Researcher: The binder covers a mostly helical surface, hydrophobic patches mixed with polar and charged side chains, on the transcription regulator TrmB N-terminal domain-containing protein from Nitrosopumilus sp. b3.

The target sequence is: MKILSPKREASEMREEILKKLKTFGLGDYESRVYFTLQVNGKTKAGMLWKEAGVPQSKIYYLLDALEMKGLVEQTQRNPREVRAKSFLRFANEYLTEKKILLREIDESIKENKYLLKGFRRRRVFS

The starting 89-residue minibinder, our first parent sequence, is: SEEAEELEEEVEALEEELAELEEEERRARRRGGRRGEAELEQVSVDALVLAFLAARVARKLAEFGSPEAEELAERVDEVIVKAGKLVLQ

In silico complex, binder last:
């Protein structure tokens, strides 16, 4: 068992936070970019890829993807500068959509059970 | 200084929010079942947001750099650790 200082333990918690972001449908590189923006605030794209540890060639595609998810917004066009938007709204919408999907699947299963009962009744009486 | 007082207020707000989330976690675990699980997932999301806010405050404290900021940074690091544990539950 390691006994870590609060500073070192907080640094190690970064990887767990990135894992949690991925459970909400973010890719690994998207999670790294988003985390970096949350910590640093507004950041120019030319600095962001290096700080986030993602390939330079992918940064603009990653920012576009995060903007489509509503997690990033552009604050300046030339040079491109961006900032993180709140994860709370995104997460709540994601969880709501998941709950709706699960309810629809459950209702479909119940409907199929009802139809199967109907087929058994018709066989018996026909 | 005024800046250090503002940073201390931010740290205190983080600590208060952490305490609220820890109580919500305990309440959700006592509830159990599907409602308890849904409440724990919400705590996990709120804890993730708290960890982001705490990490930003930690960055501000590191930039400030005074002896007062070092004590506050240790408190913020503790918030990050505890919030992260709530994220992982």
């Amino acid at each position: 068992m390691k006994i870590l200082s609060p500073k070192r333990e907080a640094s190690e918690m970064r990887e767990e936070i990135l894992k949690k972001l991925k459970t909400f449908g973010l890719g690994d590189y998207e999670s790294r970019v988003y985390f970096t923006l949350q910590v640093n605030g507004k950041t120019k794209a030319g600095m962001l890829w290096k700080e986030a540890g993602v390939p330079q060639s992918k940064i603009y595609y990653l920012l576009d993807a995060l903007e489509m998810k509503g997690l990033v917004e552009q604050t300046q066009r030339n040079p491109r500068e961006v900032r993180a938007k709140s994860f709370l709204r995104f997460a709540n919408e994601y969880l709501t959509e998941k709950k709706i999907l699960l309810r629809e699947i459950d209702e479909s299963i119940k409907e199929n059970k009802y139809l199967l009962k109907g087929f058994r009744r018709r066989r018996v009486f026909s | 200084s005024e800046e250090a007082e503002e940073l201390e207020e931010e740290v205190e707000a983080l600590e208060e929010e952490l305490a609220e989330l820890e109580e919500e976690e305990r309440r959700a675990r006592r509830r159990g079942g599907r409602r308890g699980e849904a409440e724990l997932e919400q705590v996990s999301v709120d804890a993730l947001v708290l960890a982001f806010l705490a990490a930003r405050v930690a960055r501000k404290l590191a930039e400030f750099g005074s002896p007062e900021a070092e004590e506050l940074a240790e408190r913020v690091d503790e918030v990050i650790v505890k919030a992260g544990k709530l994220v992982l539950q």

Modeller: Every structure and binding outcome here is a computational prediction, not a measurement. Binder helix 2 lays V45, L48, V49 and F52 against target residues including I17, F24, F35, F87 and L88. Helix 3 follows the target from P6 to K20.

Researcher: Does the D77I mutant bind less well than the parent sequence?

Modeller: Yes, far less well, by prediction. D77 in binder helix 3 rests against target P6, K7 and A10, and the mutant cannot be placed reliably. An acidic side chain may suit the neighbourhood of that lysine better than a branched hydrocarbon.

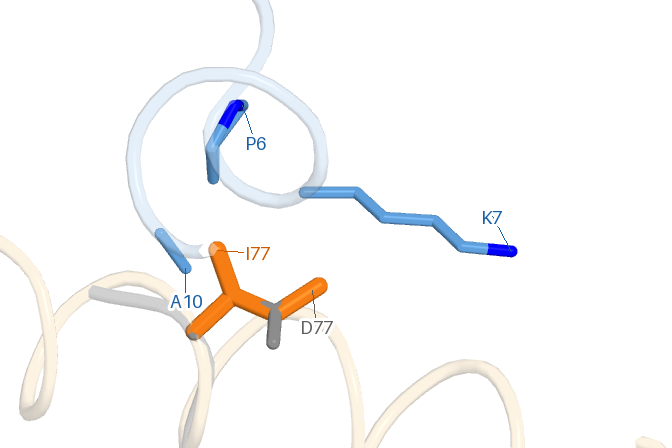
D77I overlaid on the parent's pose near target P6, K7 and A10, with the old side chain gray, the new one orange and target residues blue. Here and below, any dashes link polar atoms that lie close in one sampled model; the text goes by what most predictions agree on, which may be fewer bonds.

Researcher: Assess whether G65P+K85R damages binding.

Modeller: It doesn't; predicted binding is stable. Binder position 65, in a loop, has no lasting target contact as either residue. In helix 3, arginine keeps lysine's positive charge and its salt bridge to target E9. The parent sequence stays.

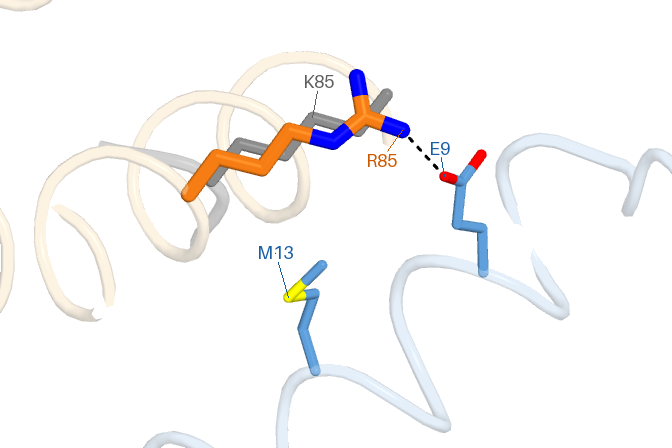
K85R with target E9 and M13.

Researcher: How's binding affected by V49G+F52R?

Modeller: Very negatively, in the prediction. Binder V49 lies against target L88, while F52 nestles among target I17, L21, Y34, F35, Q38 and F87. The mutant has no dependable binding mode. Removing one side chain and putting charge into a largely hydrophobic pocket could both contribute.

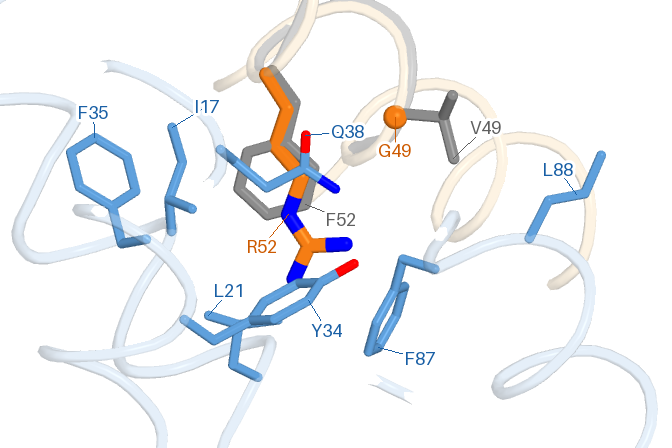
V49G+F52R overlaid on the parent's pose, with target Y34, F35, F87 and L88.

Researcher: Does S44N+D46L bind less well than the parent sequence?

Modeller: No, it is expected to bind about as well. In binder helix 2, position 44 trades a hydrogen bond to target K20 for a glancing contact, while L46 settles against target L88, which aspartate only grazed. Loss and gain may cancel, and neither mutation is kept.

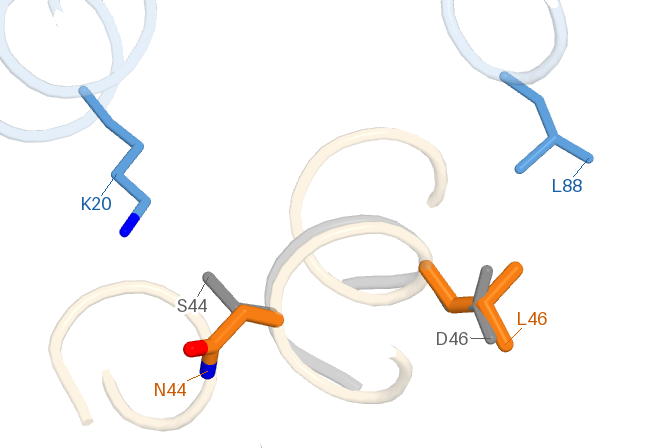
S44N+D46L with target K20 and L88.

Researcher: Assess whether L48Y+V49L damages binding.

Modeller: It does; modelled binding suffers badly. Binder L48 normally meets target I17 and F87, and V49 meets target L88, but the mutant's placement is uncertain. The tyrosine hydroxyl may be unwelcome in that hydrophobic patch, or leucine may fit poorly at 49.

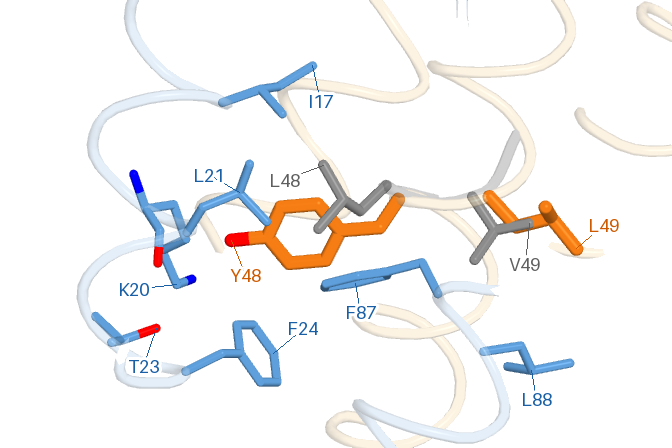
L48Y+V49L with target I17, F24, F87 and L88.

Researcher: How's binding affected by A73E?

Modeller: It isn't, really, according to the prediction. Neither alanine nor glutamate at this site in binder helix 3 consistently reaches the target, which probably explains the tolerance. The parent sequence keeps alanine.

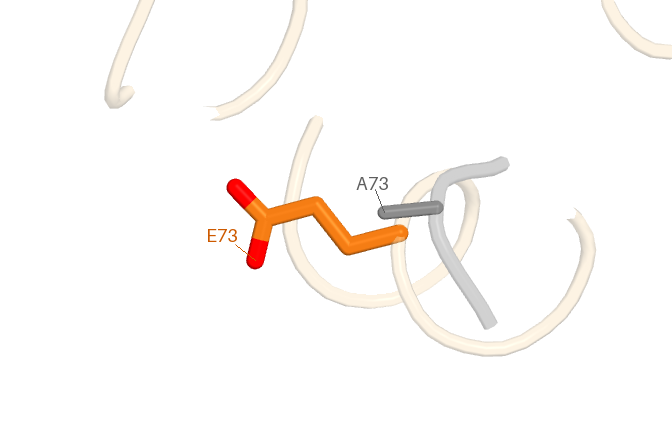
A73E, with no target residue close enough to draw.

Researcher: Does the A55F mutant bind less well than the parent sequence?

Modeller: No, it is predicted to bind far better. A55 in binder helix 2 only brushes target V39, whereas phenylalanine reaches target R14, I17 and F35. The ring appears to fill space that a methyl group leaves empty. Binder R56 also gains packing against target V39, and binder I80 against target M13. This mutant becomes the parent sequence.

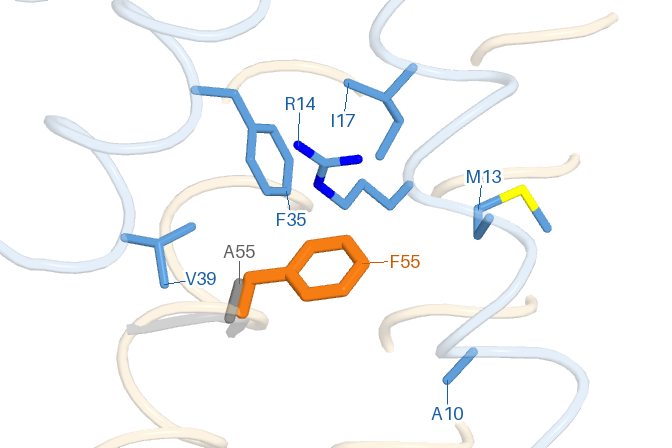
A55F with target R14, I17, F35 and V39.

Researcher: Assess whether F52Y damages binding.

Modeller: It does; computed binding suffers severely. Binder F52 sits among target L21, Y34, F35, Q38 and F87, and with tyrosine no convincing complex emerges. Only a hydroxyl is added, so the pocket seems to lack either room or a hydrogen-bond partner for it.

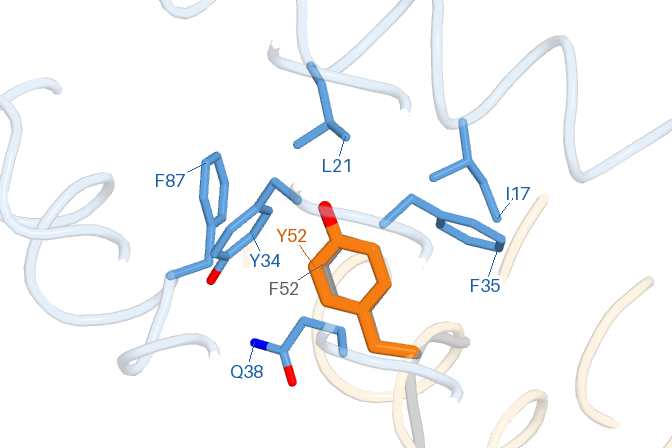
F52Y with target L21, Y34, F35, Q38 and F87.

Researcher: How's binding affected by R56Q+G84V?

Modeller: Negatively, with a large predicted loss. Binder Q56 keeps arginine's hydrogen bond to the target Q38 backbone and adds another to that residue, but loses the packing against target V39. In helix 3, V84 presses on target M13, which glycine scarcely reached.

Elsewhere some contacts form, including a salt bridge from binder E41 to target K20, but binder F52, F55 and R59 lose packing with target F87, R14 and V39, respectively. The local gains may come at the cost of the overall fit.

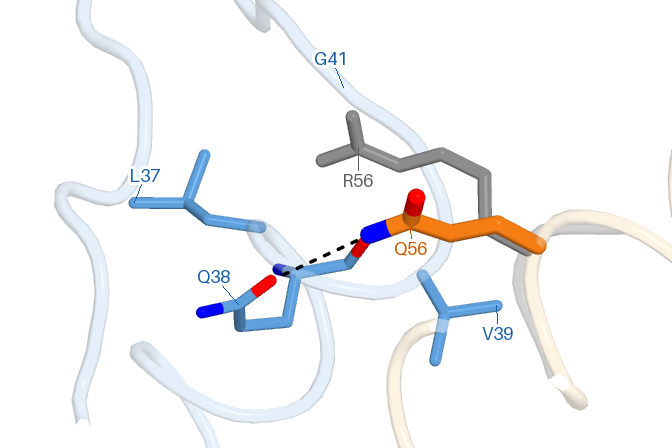
R56Q with target L37, Q38, V39 and G41.

Researcher: Does A38E+E78V bind less well than the parent sequence?

Modeller: No, it binds better in the prediction. In binder helix 2, E38 lies against target K99, where alanine had no regular contact. In helix 3, V78 turns a faint touch on target P6 into packing. Glutamate plausibly suits the lysine, and valine the nonpolar proline ring, but their contributions cannot be separated. Both join the parent sequence.

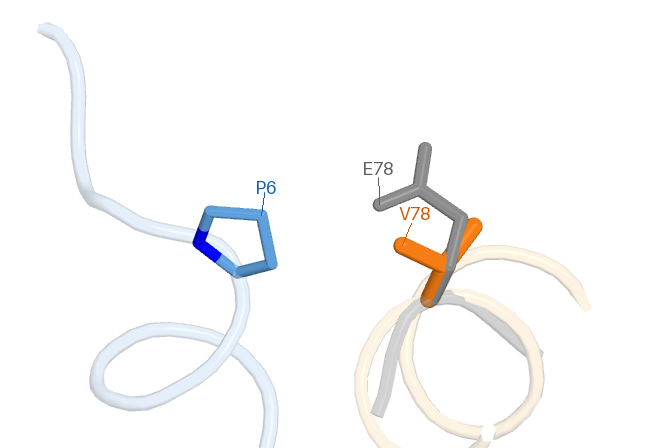
E78V with target P6.

Researcher: Assess whether F52Y+R59E damages binding.

Modeller: It does; predicted binding falls sharply, and the mutant has no reliable placement. In the parent sequence, F52 occupies its aromatic pocket, while R59, further along helix 2, rests on target V39 and N40 and hydrogen-bonds to the latter. F52Y is already harmful alone, so this says little about glutamate at 59.

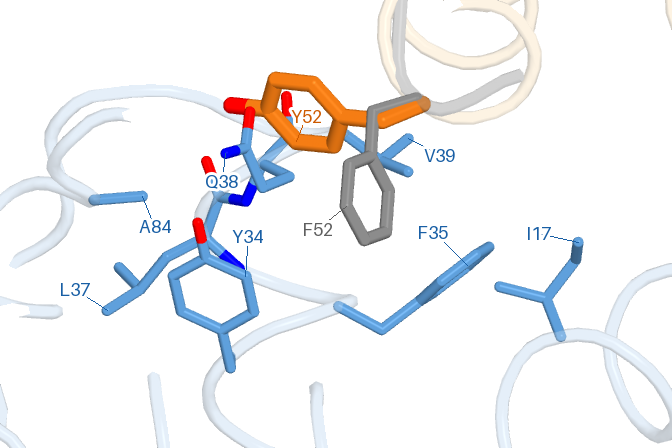
F52Y overlaid on the parent's pose, with target I17, Y34, F35 and Q38.

Researcher: How's binding affected by F52T+R56L?

Modeller: Very negatively, as modelled, with no trustworthy bound arrangement. Threonine is probably too small to replace the binder's ring against target Y34 and F35. Leucine's side chain also cannot make the hydrogen bonds that binder R56 offers target Q38. Either change could be responsible.

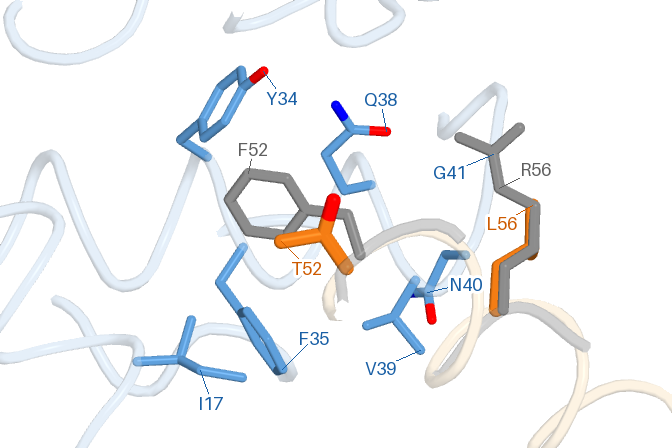
F52T+R56L with target Y34, F35, Q38 and V39.

Researcher: Does the D46I mutant bind less well than the parent sequence?

Modeller: Yes, it is expected to bind less well. Binder D46 grazes target L88, and isoleucine holds no contact. Binder R59 gains a hydrogen bond to the target V39 backbone, but binder E41 loses the salt bridge it has with target K98 in the parent sequence. That loss may matter. Leucine at 46 is tolerated alongside S44N, so hydrophobicity alone is an unlikely explanation.

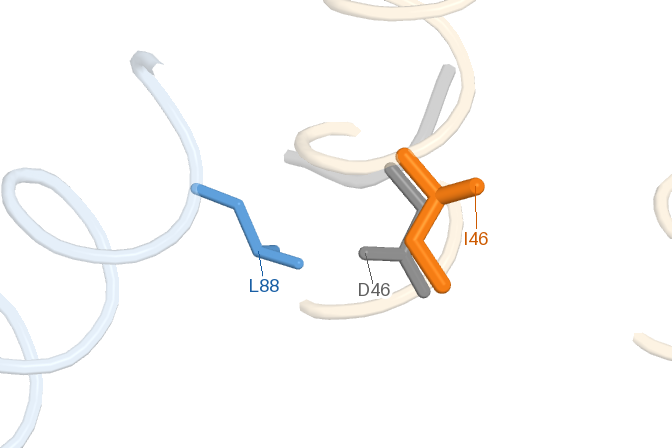
D46I with target L88.

Researcher: Assess whether E38M+Q42N damages binding.

Modeller: It does; computed binding suffers. Binder M38 still lies against target K99, but without a complementary charge. Shortening Q42, also in helix 2, removes a light contact with target N92, and binder E41 again loses its bridge to target K98. Weaker polar interactions in this region are a possible cause.

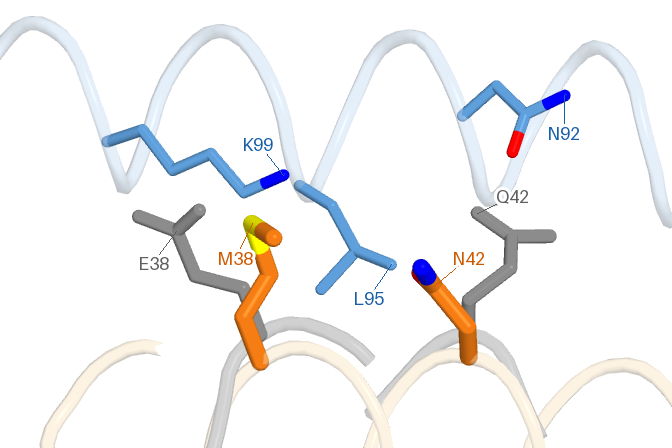
E38M+Q42N with target N92, L95 and K99.

Researcher: How's binding affected by E41R+L48E?

Modeller: Negatively, and the predicted drop is steep. Reversing the charge at binder 41 removes the bridge to target K98. Binder E48 keeps leucine's contact with target F87 but loses I17, and binder S44 no longer hydrogen-bonds to target K20. Both new charges look poorly matched, one near lysines and the other at a hydrophobic patch.

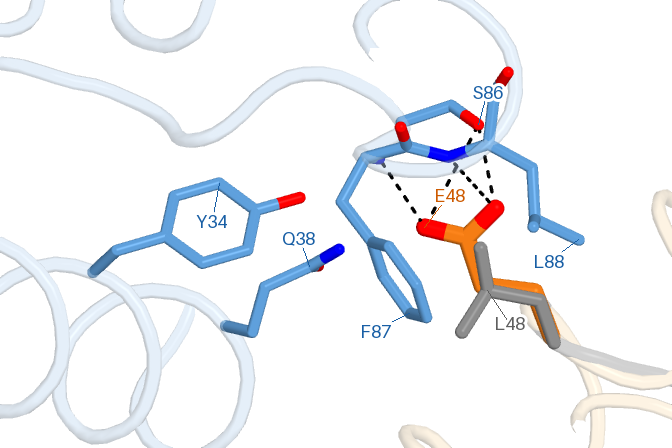
L48E with the old binder overlaid on the new pose, near target Y34, Q38, F87 and L88.

Researcher: Does V45Y+R59H bind less well than the parent sequence?

Modeller: Yes, far less well in the model. At binder 45, tyrosine keeps target F24 but exchanges A91 for L95. Binder H59 stays against target V39 and N40 without arginine's hydrogen bond. Binder E41, S44 and F55 also lose their interactions with target K98, K20 and V39, respectively. The bulky tyrosine might shift the helix, though histidine could share the blame.

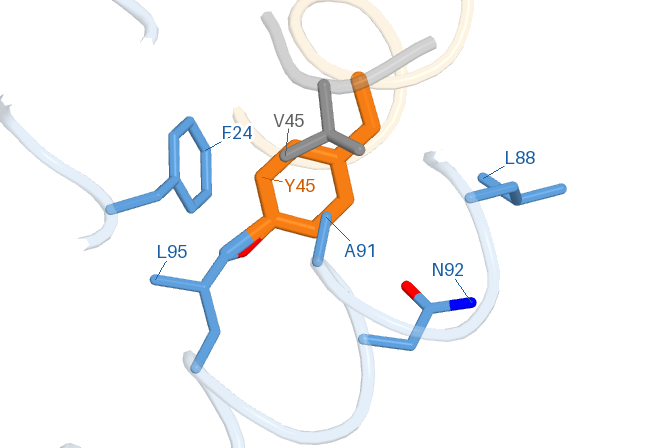
V45Y with target F24, A91 and L95.

Researcher: Assess whether L48F+E74Y damages binding.

Modeller: It doesn't; predicted binding improves. Binder F48 retains target I17 and F87 and adds K20, L21 and F24. In helix 3, Y74 rests on target P6, where glutamate had no stable contact. Binder E41 switches its salt bridge from target K98 to K99, binder V45 moves from target F24 to L88, and binder S44 loses its hydrogen bond.

Both rings plausibly cover more nonpolar surface, so neither gets sole credit, and both enter the parent sequence. The result also suggests that a ring at 48 is not itself the trouble with L48Y+V49L.

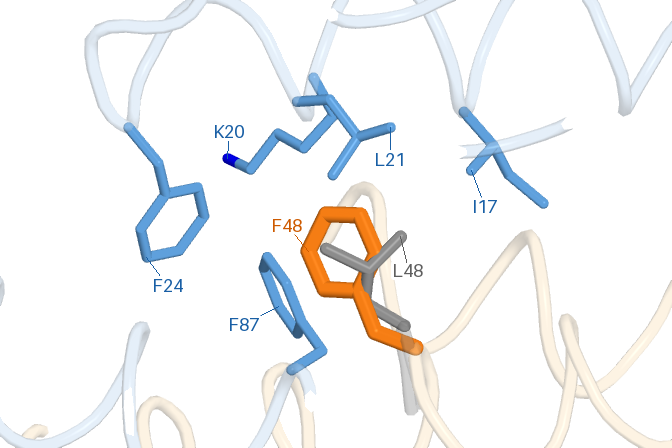
L48F with target I17, K20, L21, F24 and F87.

Researcher: How's binding affected by F55V+K85A?

Modeller: Very negatively, by prediction, leaving the binder's position unresolved. Binder F55 lies against target R14, F35 and V39 in the parent sequence, while K85 only skims target M1 and M13. Losing the ring is the likelier cause, given the A55F result, although this pair does not isolate it.

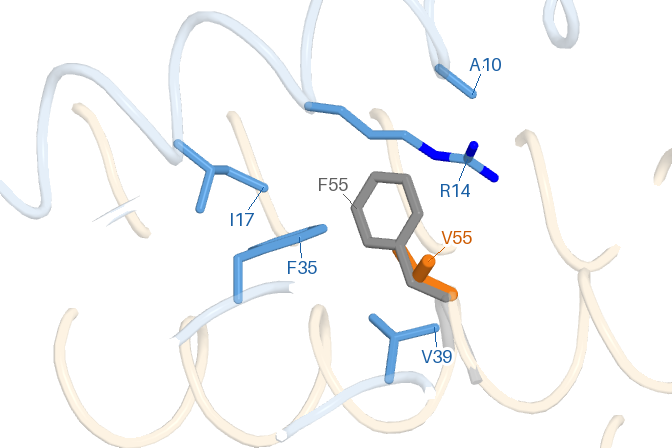
F55V with target R14, I17, F35 and V39.

Researcher: Does Q42N+R59L bind less well than the parent sequence?

Modeller: Yes, its expected binding is far weaker, with no well-defined complex. Binder Q42 only brushes target L88 and N92, while R59 lies along target V39 and N40. Leucine may lack the reach and polarity for that site, but Q42N appears in another weakened mutant and cannot be dismissed.

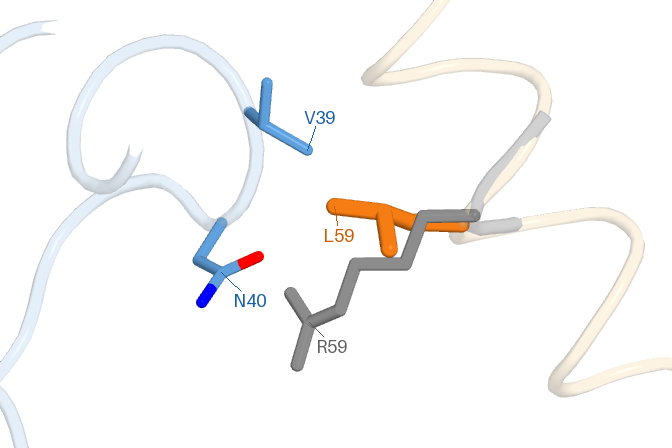
R59L overlaid on the parent's pose, with target V39 and N40.

Researcher: Which design comes out best overall?

Modeller: The one carrying A38E+L48F+A55F+E74Y+E78V. It is predicted to bind far better than the start, with a confidently modelled interface.

Its sequence is: SEEAEELEEEVEALEEELAELEEEERRARRRGGRRGEEELEQVSVDAFVLAFLAFRVARKLAEFGSPEAEELAYRVDVVIVKAGKLVLQ

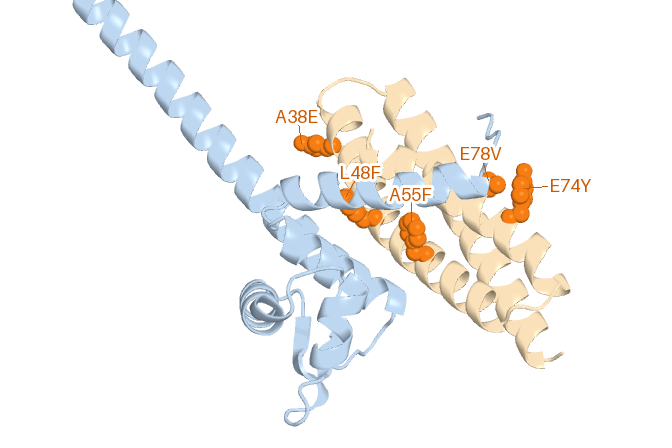
The whole final complex, with the target pale blue, the binder pale orange and side chains that differ from the start as orange spheres.

Researcher: What does this target want from a binder?

Modeller: The predictions favor a row of phenylalanines along binder helix 2: F48 against target I17, L21 and F24, F52 among target Y34, F35 and F87, and F55 against target R14, F35 and V39. Single mutations support 52 and 55, while the evidence for 48 comes from a pair.

Around that core, they favor a compact valine at binder 45, glutamates at 38 and 41 near target K99, and arginines at 56 and 59 along target Q38 to N40. On helix 3, they favor keeping D77 near target K7, with Y74 and V78 covering target P6. Most of these surrounding preferences rest on paired mutations and are less certain.

The changes to avoid, on these predictions, are a hydroxyl at binder 52, isoleucine at 46 or 77, and probably any charge in the aromatic row or shrinking of its side chains.